# A helical minibinder against a bacterial rhodanese-related sulfurtransferase

The target was a bacterial protein annotated as a rhodanese-related sulfurtransferase, and the sequence used may represent one domain of it. Its binding site combined a helix near the C-terminus with a shorter helical stretch and neighboring loops. All complexes described here were modelled, and the binding outcomes are predictions drawn from those models, not measurements.

Target sequence: MPNGTMSNLERLQAWYQAQCNEDWEHQFGVKISTLDNPGWKLEIDLEGTELEKAQFDELKVNYDSESDWIICQVKDRKFVGASGPLLLDKMVAAFLEWSDSIQKIQARDAVNCASAKSVKRQE

Starting binder, 65 residues: NERRKMAKAKKMIKQMARTYEAFLELVAEELESGELSPEEAAEWFEMFAKYVEMFLEELKEFLNQ

The predicted pose of the binder on its target:
């Protein structure tokens, strides 16, 4: 599906819907909340998703102000971000770019795996 | 139980759909860049078809448990 014109929120919604299977969403999901810094906190459960074991290079940027900062990392099978008040969209973008990159790697591995007769990555 | 089995099967199918979409985008990008010839692209589709066949066998085995 084309994502070139979708907002990051629409893309996050699509990712969430893709995880839903009438089971996962009863335990897991996406949480967005405010911090009293002020700022935002973003938590995305990765357990049971294609991202569960994927590597994420920690994003940590301080733009030389108390309101202009962002930290994103993966820990405990969650994508966890915190940011200043105007950077929520950047956290969502960081997650989506990572998810897209992992999906491209999986697509390339699928081509290579079929030629090597290796299919059993899970189970 | 059957509900959890169906939920997992649904997730497996949805994940394959996303992998296929990512594969199509990769092929399009590589063709546009010139890194992939049309002949090579046909080979990639053949390999991906084998990957889908392996997925279907895995799905059938899972559903027969």

The binder's first helix ran from the target's loops around Asn21 and Glu50 to the target helix carrying Lys104 and Arg108. Its second helix lay against target Ala110 to Ser115. Each candidate was made from the baseline, the best design up to that point, and compared with it. All edits refer to the binder.

## Aromatic and charged contacts of the two helices

The first candidate combined Trp44Met with Tyr51Met and ranked lower than the starting design. Binder Trp44 had rested on target Val111, and binder Tyr51 on target Ala110. Flexible methionines may have covered this surface less well than rigid rings, but the candidate could not be placed reliably, so its contacts were unknown.

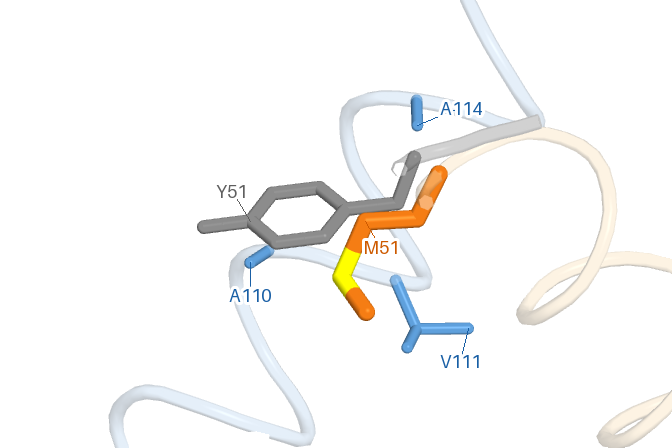
Tyr51Met near target Ala110, Val111 and Ala114, with the old side chain gray, the new one orange and target residues blue, as in all close-ups. Throughout, dashed lines are the polar contacts of just the one model drawn; the discussion ignores those that don't recur across predictions.

Glu30Arg was computed to be unfavorable. The glutamate had formed a salt bridge with target Arg108, and the edit put a positive charge in its place. Repulsion was a plausible cause, although the model gave no dependable binding arrangement in which to check it.

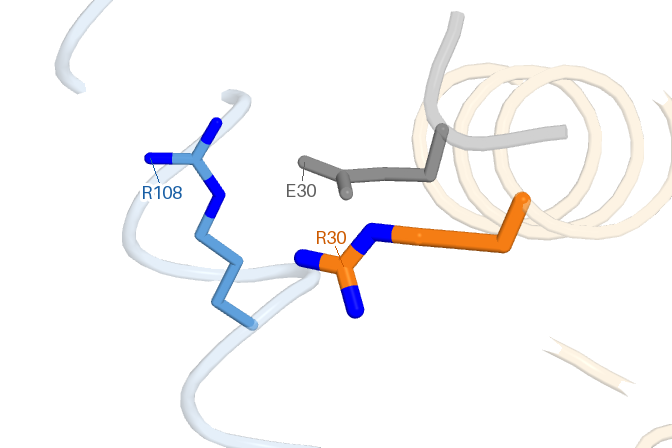
Glu30Arg beside target Arg108.

With Gln15Glu, Arg18Trp and Glu58Asp together, predicted affinity fell. Binder Gln15 had lain against target Glu50, while binder Arg18 paired with that acid and hydrogen-bonded to the backbone of target Ala18. Binder Glu58 had no consistent contact. The new complex was too uncertain to read, but removing a positive charge and adding a negative one near target Glu50 probably suited the site poorly.

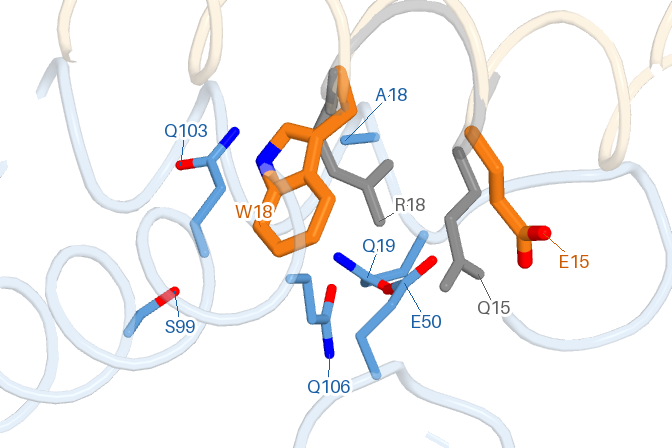
Arg18Trp and Gln15Glu near target Ala18, Gln19, Glu50 and Gln103.

A candidate carrying Glu29Gly, Met47Tyr and Tyr51Asn was expected to be a weaker binder. The original side chains had supplied, respectively, a salt bridge to target Lys104, packing on target Ala114 and Ser115, and cover for target Ala110. Glycine also tends to destabilize helices. No trustworthy placement emerged, and the effects could not be separated.

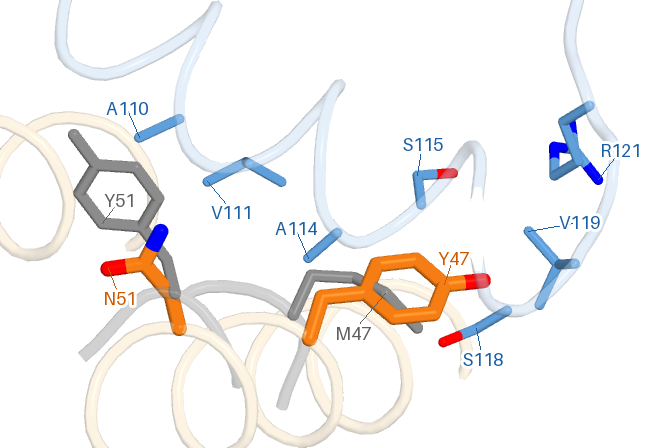
Met47Tyr and Tyr51Asn near target Ala110, Val111, Ala114 and Ser115.

Trp44Asp with Met47Asn improved the modelled interface. Where the tryptophan had packed on target Val111, the aspartate formed a salt bridge with target Arg108. The asparagine kept the methionine's contact with target Ser115 and added a hydrogen bond to it. Elsewhere, binder Phe48 shifted from target Ala110 to Val111, binder Thr19 and Ala7 reached target Ala107 and Asp23, respectively, and binder Lys11 lost its hydrogen bond to the backbone of target Gln19.

Small polar residues apparently suited this edge of the site, with the phenylalanine covering the valine, though neither edit was tested alone. Both were carried into the new baseline.

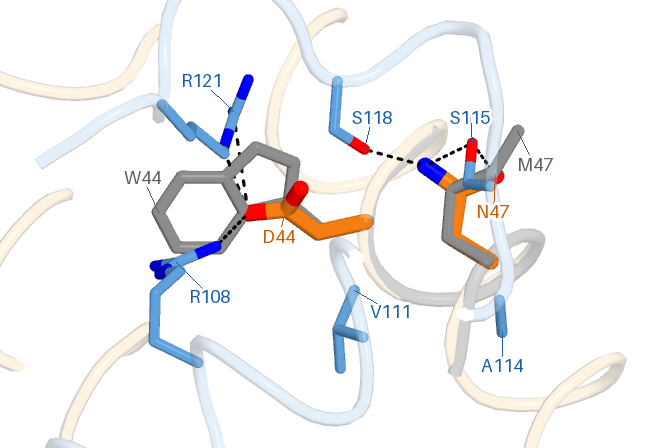
Trp44Asp and Met47Asn near target Arg108, Val111, Ala114 and Ser115.

## Along the target's C-terminal helix

The combination of Phe23Ile, Glu29Ile and Leu36Ala ranked lower than this baseline. Binder Phe23 had packed on target Val111 and binder Glu29 had paired with target Lys104, whereas binder Leu36, in the connecting loop, made no regular target contact. Isoleucine offered neither the ring's reach nor the acid's charge, but with the binder's position unresolved, that explanation remained tentative.

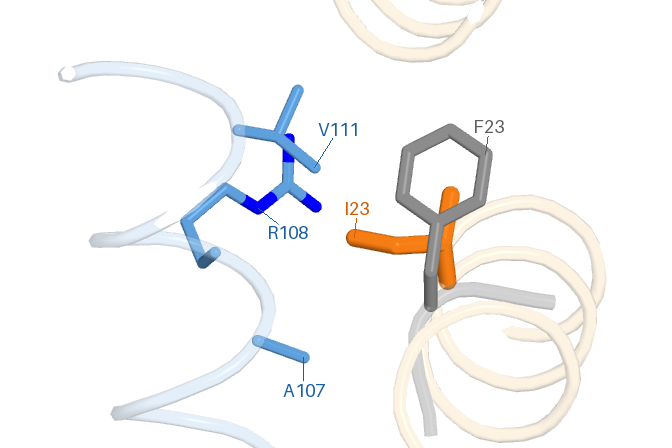
Phe23Ile near target Ala107, Arg108 and Val111.

Predicted affinity fell sharply with Arg18Gln, Glu30Asp and Asn47Gln. The first edit removed the charge that paired with target Glu50, the second shortened the acid facing target Arg108, and the third lengthened the amide bonded to target Ser115. Such polar interactions depend on reach as well as chemistry, and several may have failed together. The model did not settle on a credible complex.

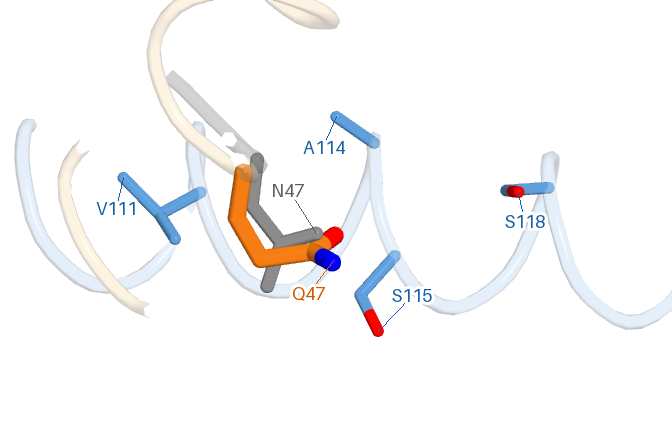
Asn47Gln near target Val111, Ala114, Ser115 and Ser118.

Thr19Leu on its own was computed to be strongly favorable. The threonine had contacted only target Ala107, while the leucine packed against both Ala107 and Gln106 of the target. Binder Ala7 lost its contact with target Asp23. An alanine leaves room on a helix surface, and the longer nonpolar side chain probably filled that room better. Leucine also favors helical structure more than threonine does. This candidate became the baseline.

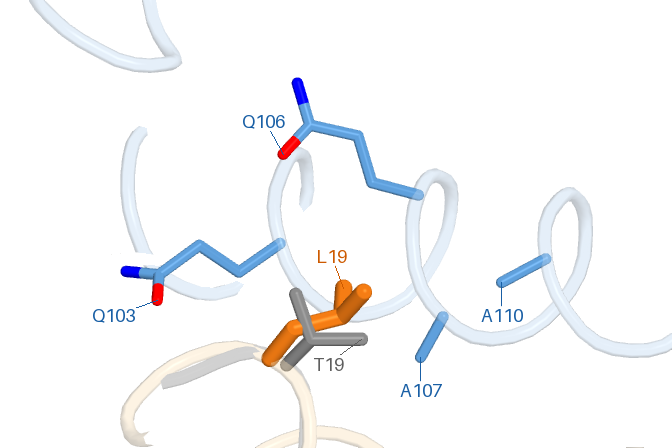
Thr19Leu among target Gln103, Gln106, Ala107 and Ala110.

Glu25Gln paired with Asn47Arg gave a design expected to bind more weakly. Binder position 25 only grazed target Lys104 before and after. Arg47 packed on target Val111 and Ser115, as the asparagine did in this baseline, while binder Lys50 lost a hydrogen bond to target Ser118. Both edits made the binder more positive near a basic stretch of the target, which may have contributed.

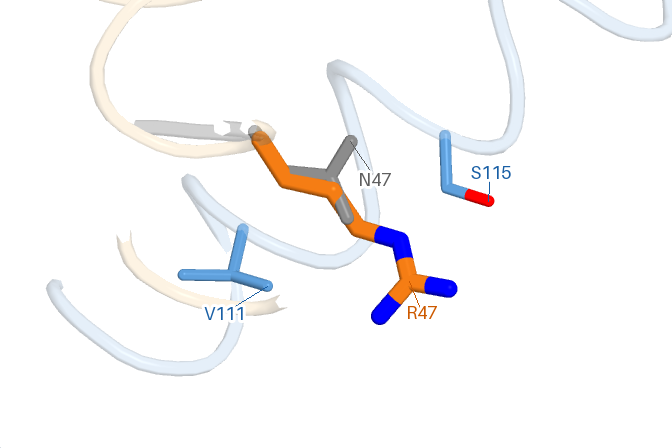
Asn47Arg against target Val111 and Ser115.

## The Asn21 loop and the region around target Glu50

Lys14Ser left predicted affinity essentially unchanged. The lysine had hydrogen-bonded to the backbone of target Gln17 and Cys20 and packed on target Ala18. The serine bonded to the backbone of target Ala18 instead, and binder Lys11 gained hydrogen bonds to target Gln19. The new bonds seemed to offset those lost, and the baseline kept its lysine.

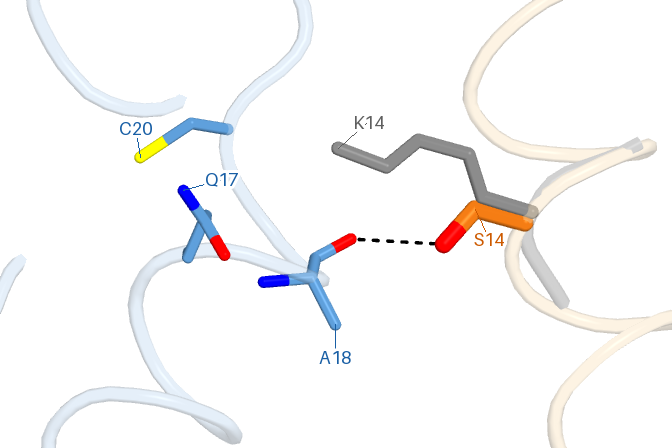
Lys14Ser near target Gln17, Ala18 and Cys20.

The modelled interface deteriorated with Lys8Tyr, Lys10Asn and Glu30Gln. Binder position 8, previously without a stable contact, now only brushed target Asn21. Binder Asn10 still packed on that residue but lacked the lysine's salt bridge to target Glu22. Binder Gln30 exchanged the salt bridge with target Arg108 for a hydrogen bond. The lost charge pairing was a possible cause, although no single edit could be blamed.

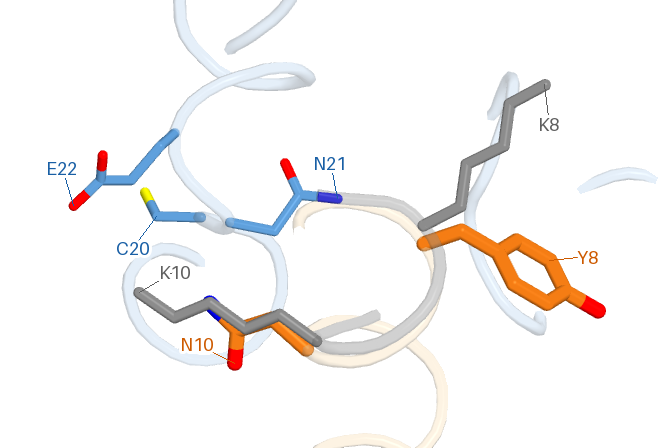
Lys10Asn and Lys8Tyr near target Cys20, Asn21 and Glu22.

Arg18Trp with Tyr51Phe ranked far lower. The tryptophan packed on target Glu50, Gln103 and Gln106, and its backbone hydrogen-bonded to that Gln103, but the arginine's salt bridge to target Glu50 was gone. Binder Phe51 covered target Ala110 as the tyrosine had. Nearby contacts shifted, with binder Ala7 replacing Lys10 in packing against target Asn21. Broader contact by a bulky ring apparently did not make up for the lost charge pair, though the missing tyrosine hydroxyl could also have mattered.

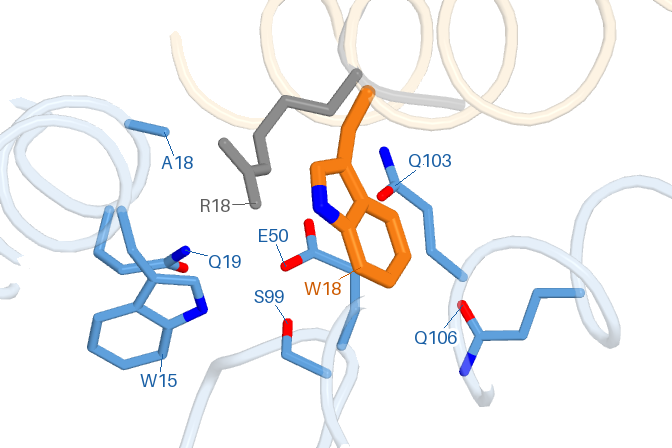
Arg18Trp near target Ala18, Glu50, Gln103 and Gln106.

## Positions facing target Lys104 and Arg108

Predicted affinity rose with Asn1Ser, Glu30Gln and Lys60Glu. Binder positions 1 and 60 had no persistent target contact in either form. Binder Gln30 kept only marginal contact with target Arg108 in place of the salt bridge, and binder Lys50 lost its hydrogen bond to target Ser118. The contacts did not explain the gain, but they showed that the bridge from position 30 was dispensable in this setting. All three edits entered the baseline.

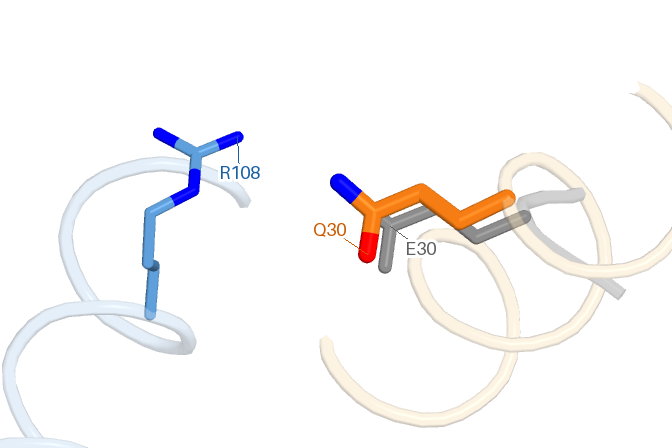
Glu30Gln beside target Arg108.

Glu29Arg alone was computed to be unfavorable. It replaced the salt bridge to target Lys104 with a close approach between positive charges, the likely source of the penalty. A new salt bridge from binder Arg4 to target Asp23 and renewed packing of binder Phe48 on target Ala110 did not compensate.

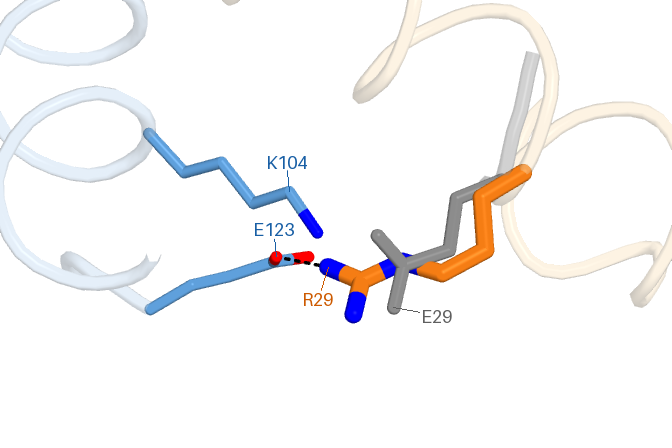
Glu29Arg near target Lys104 and Glu123.

Gln15Leu with Glu29Ala was expected to yield a much weaker binder. The glutamine had only skimmed target Gly48, Thr49 and Glu50, whereas the leucine pressed a nonpolar group against the acidic Glu50. The alanine gave up the salt bridge to target Lys104, and binder Leu26 lost contact with that lysine too, although binder Lys11 gained packing on target Gln19. Either edit could have been costly, since both left a target charge in less polar company.

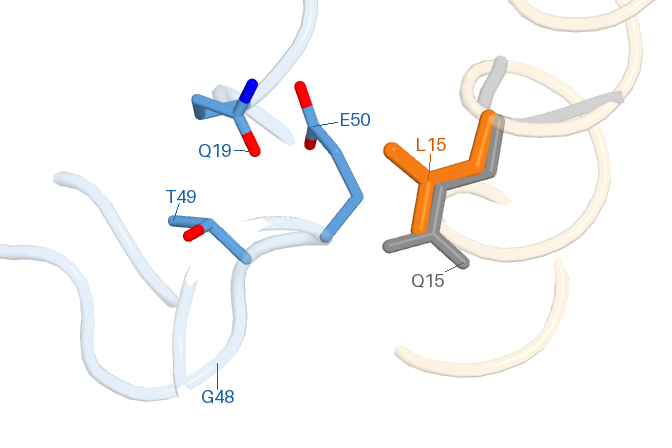
Gln15Leu near target Gln19, Gly48, Thr49 and Glu50.

## Packing at the center and ends of the interface

The modelled interface deteriorated markedly with Ala7Tyr, Arg18Phe and Leu26Met. Binder Tyr7 kept the backbone hydrogen bond to target Asn21 and added packing on target Glu22 and Asp23. Binder Phe18 contacted target Trp15, Ala18, Glu50 and Gln103 but could form no salt bridge. Binder Met26 stayed on target Arg108 while trading Lys104 for Ala107.

Elsewhere, binder Lys50 regained its bond to target Ser118, while binder Lys10 and Asp44 lost packing on target Asn21 and Val111, respectively. The result again suggested that an aromatic ring was a poor substitute for binder Arg18, without isolating that edit.

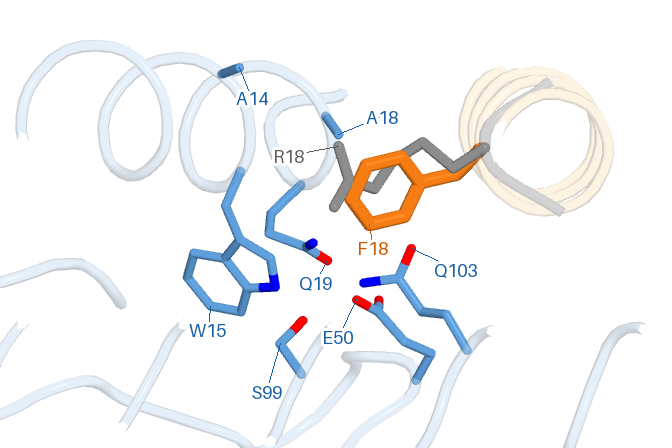
Arg18Phe near target Trp15, Ala18, Glu50 and Gln103.

Phe48Ile ranked about level with the baseline and was not kept. Both side chains packed on target Val111, and binder Ala22 gained a contact with target Lys104. Nonpolar contact at this position seemed not to require a ring.

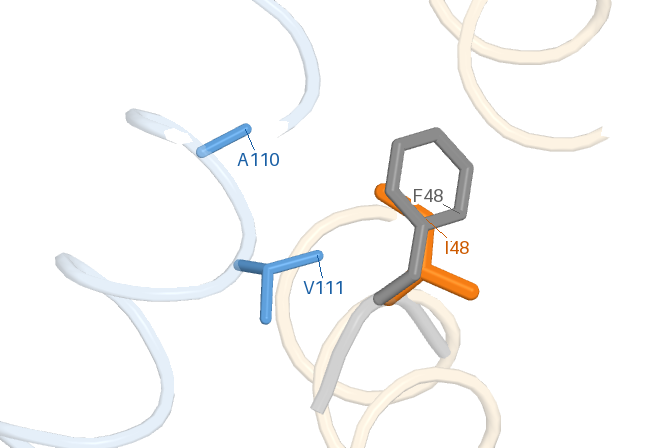
Phe48Ile beside target Ala110 and Val111.

With Lys10Ile and Gln30Trp, predicted affinity fell steeply. The isoleucine still packed on target Asn21 but forfeited the salt bridge to target Glu22. The tryptophan lay against target Arg108, which the glutamine had scarcely reached, and binder Asn47 lost contact with target Val111. The lost salt bridge echoed the Lys10Asn candidate, although the added bulk at position 30 may have shared responsibility.

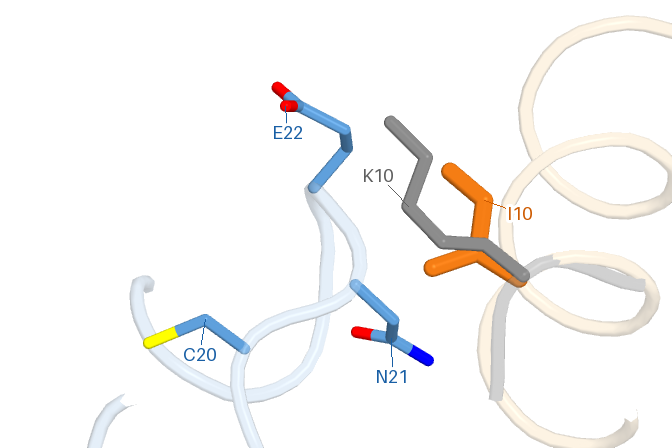
Lys10Ile near target Cys20, Asn21 and Glu22.

## The resulting interface

The best design carried Asn1Ser, Thr19Leu, Glu30Gln, Trp44Asp, Met47Asn and Lys60Glu. It ranked far higher than the starting design, and its interface was predicted with confidence.

Final binder: SERRKMAKAKKMIKQMARLYEAFLELVAEQLESGELSPEEAAEDFENFAKYVEMFLEELEEFLNQ

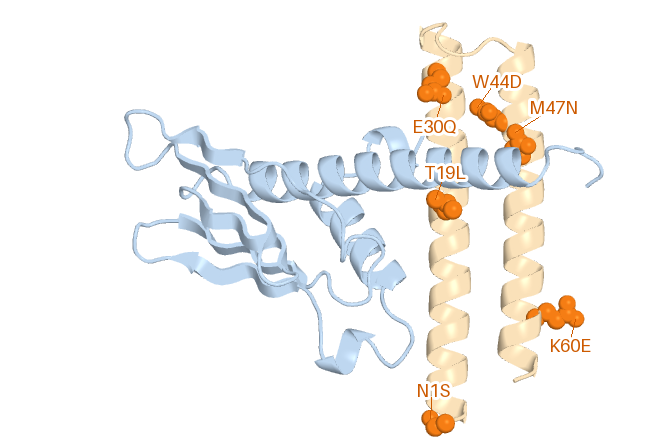
The final complex, with the target pale blue, the binder pale orange and side chains that differ from the start shown as orange spheres.

## What the target favors in a binder

The predictions favored a nonpolar center on the target's C-terminal helix. Binder Leu19 against target Gln106 and Ala107 gave the clearest gain from a single edit. Around it, binder Ala22 met target Gln103, Leu26 lay on target Lys104 and Arg108, Phe23 and Phe48 covered target Val111, and Tyr51 covered target Ala110. Isoleucine served about equally well at position 48.

Around this center, the models favored complementary charges: binder Lys10 with target Glu22, Arg18 with target Glu50, and Glu29 with target Lys104. Every candidate that replaced one of these ranked lower, although only position 29 was tested alone. Binder Glu43 also paired with target Arg121. Binder Ala7, Lys11 and Lys14 supplied hydrogen bonds around the target's loops, with serine tolerated at position 14.

Small polar residues were favored as a pair at binder positions 44 and 47, although in the final model they packed on target Val111 and Ser115 without their initial salt bridge and hydrogen bond. Glutamine was acceptable at position 30. The predictions argued against positive charges at positions 29 and 30, facing target Lys104 and Arg108, and against trading the charged residues at 10, 18 and 29 for nonpolar ones, even where the replacement touched more of the target.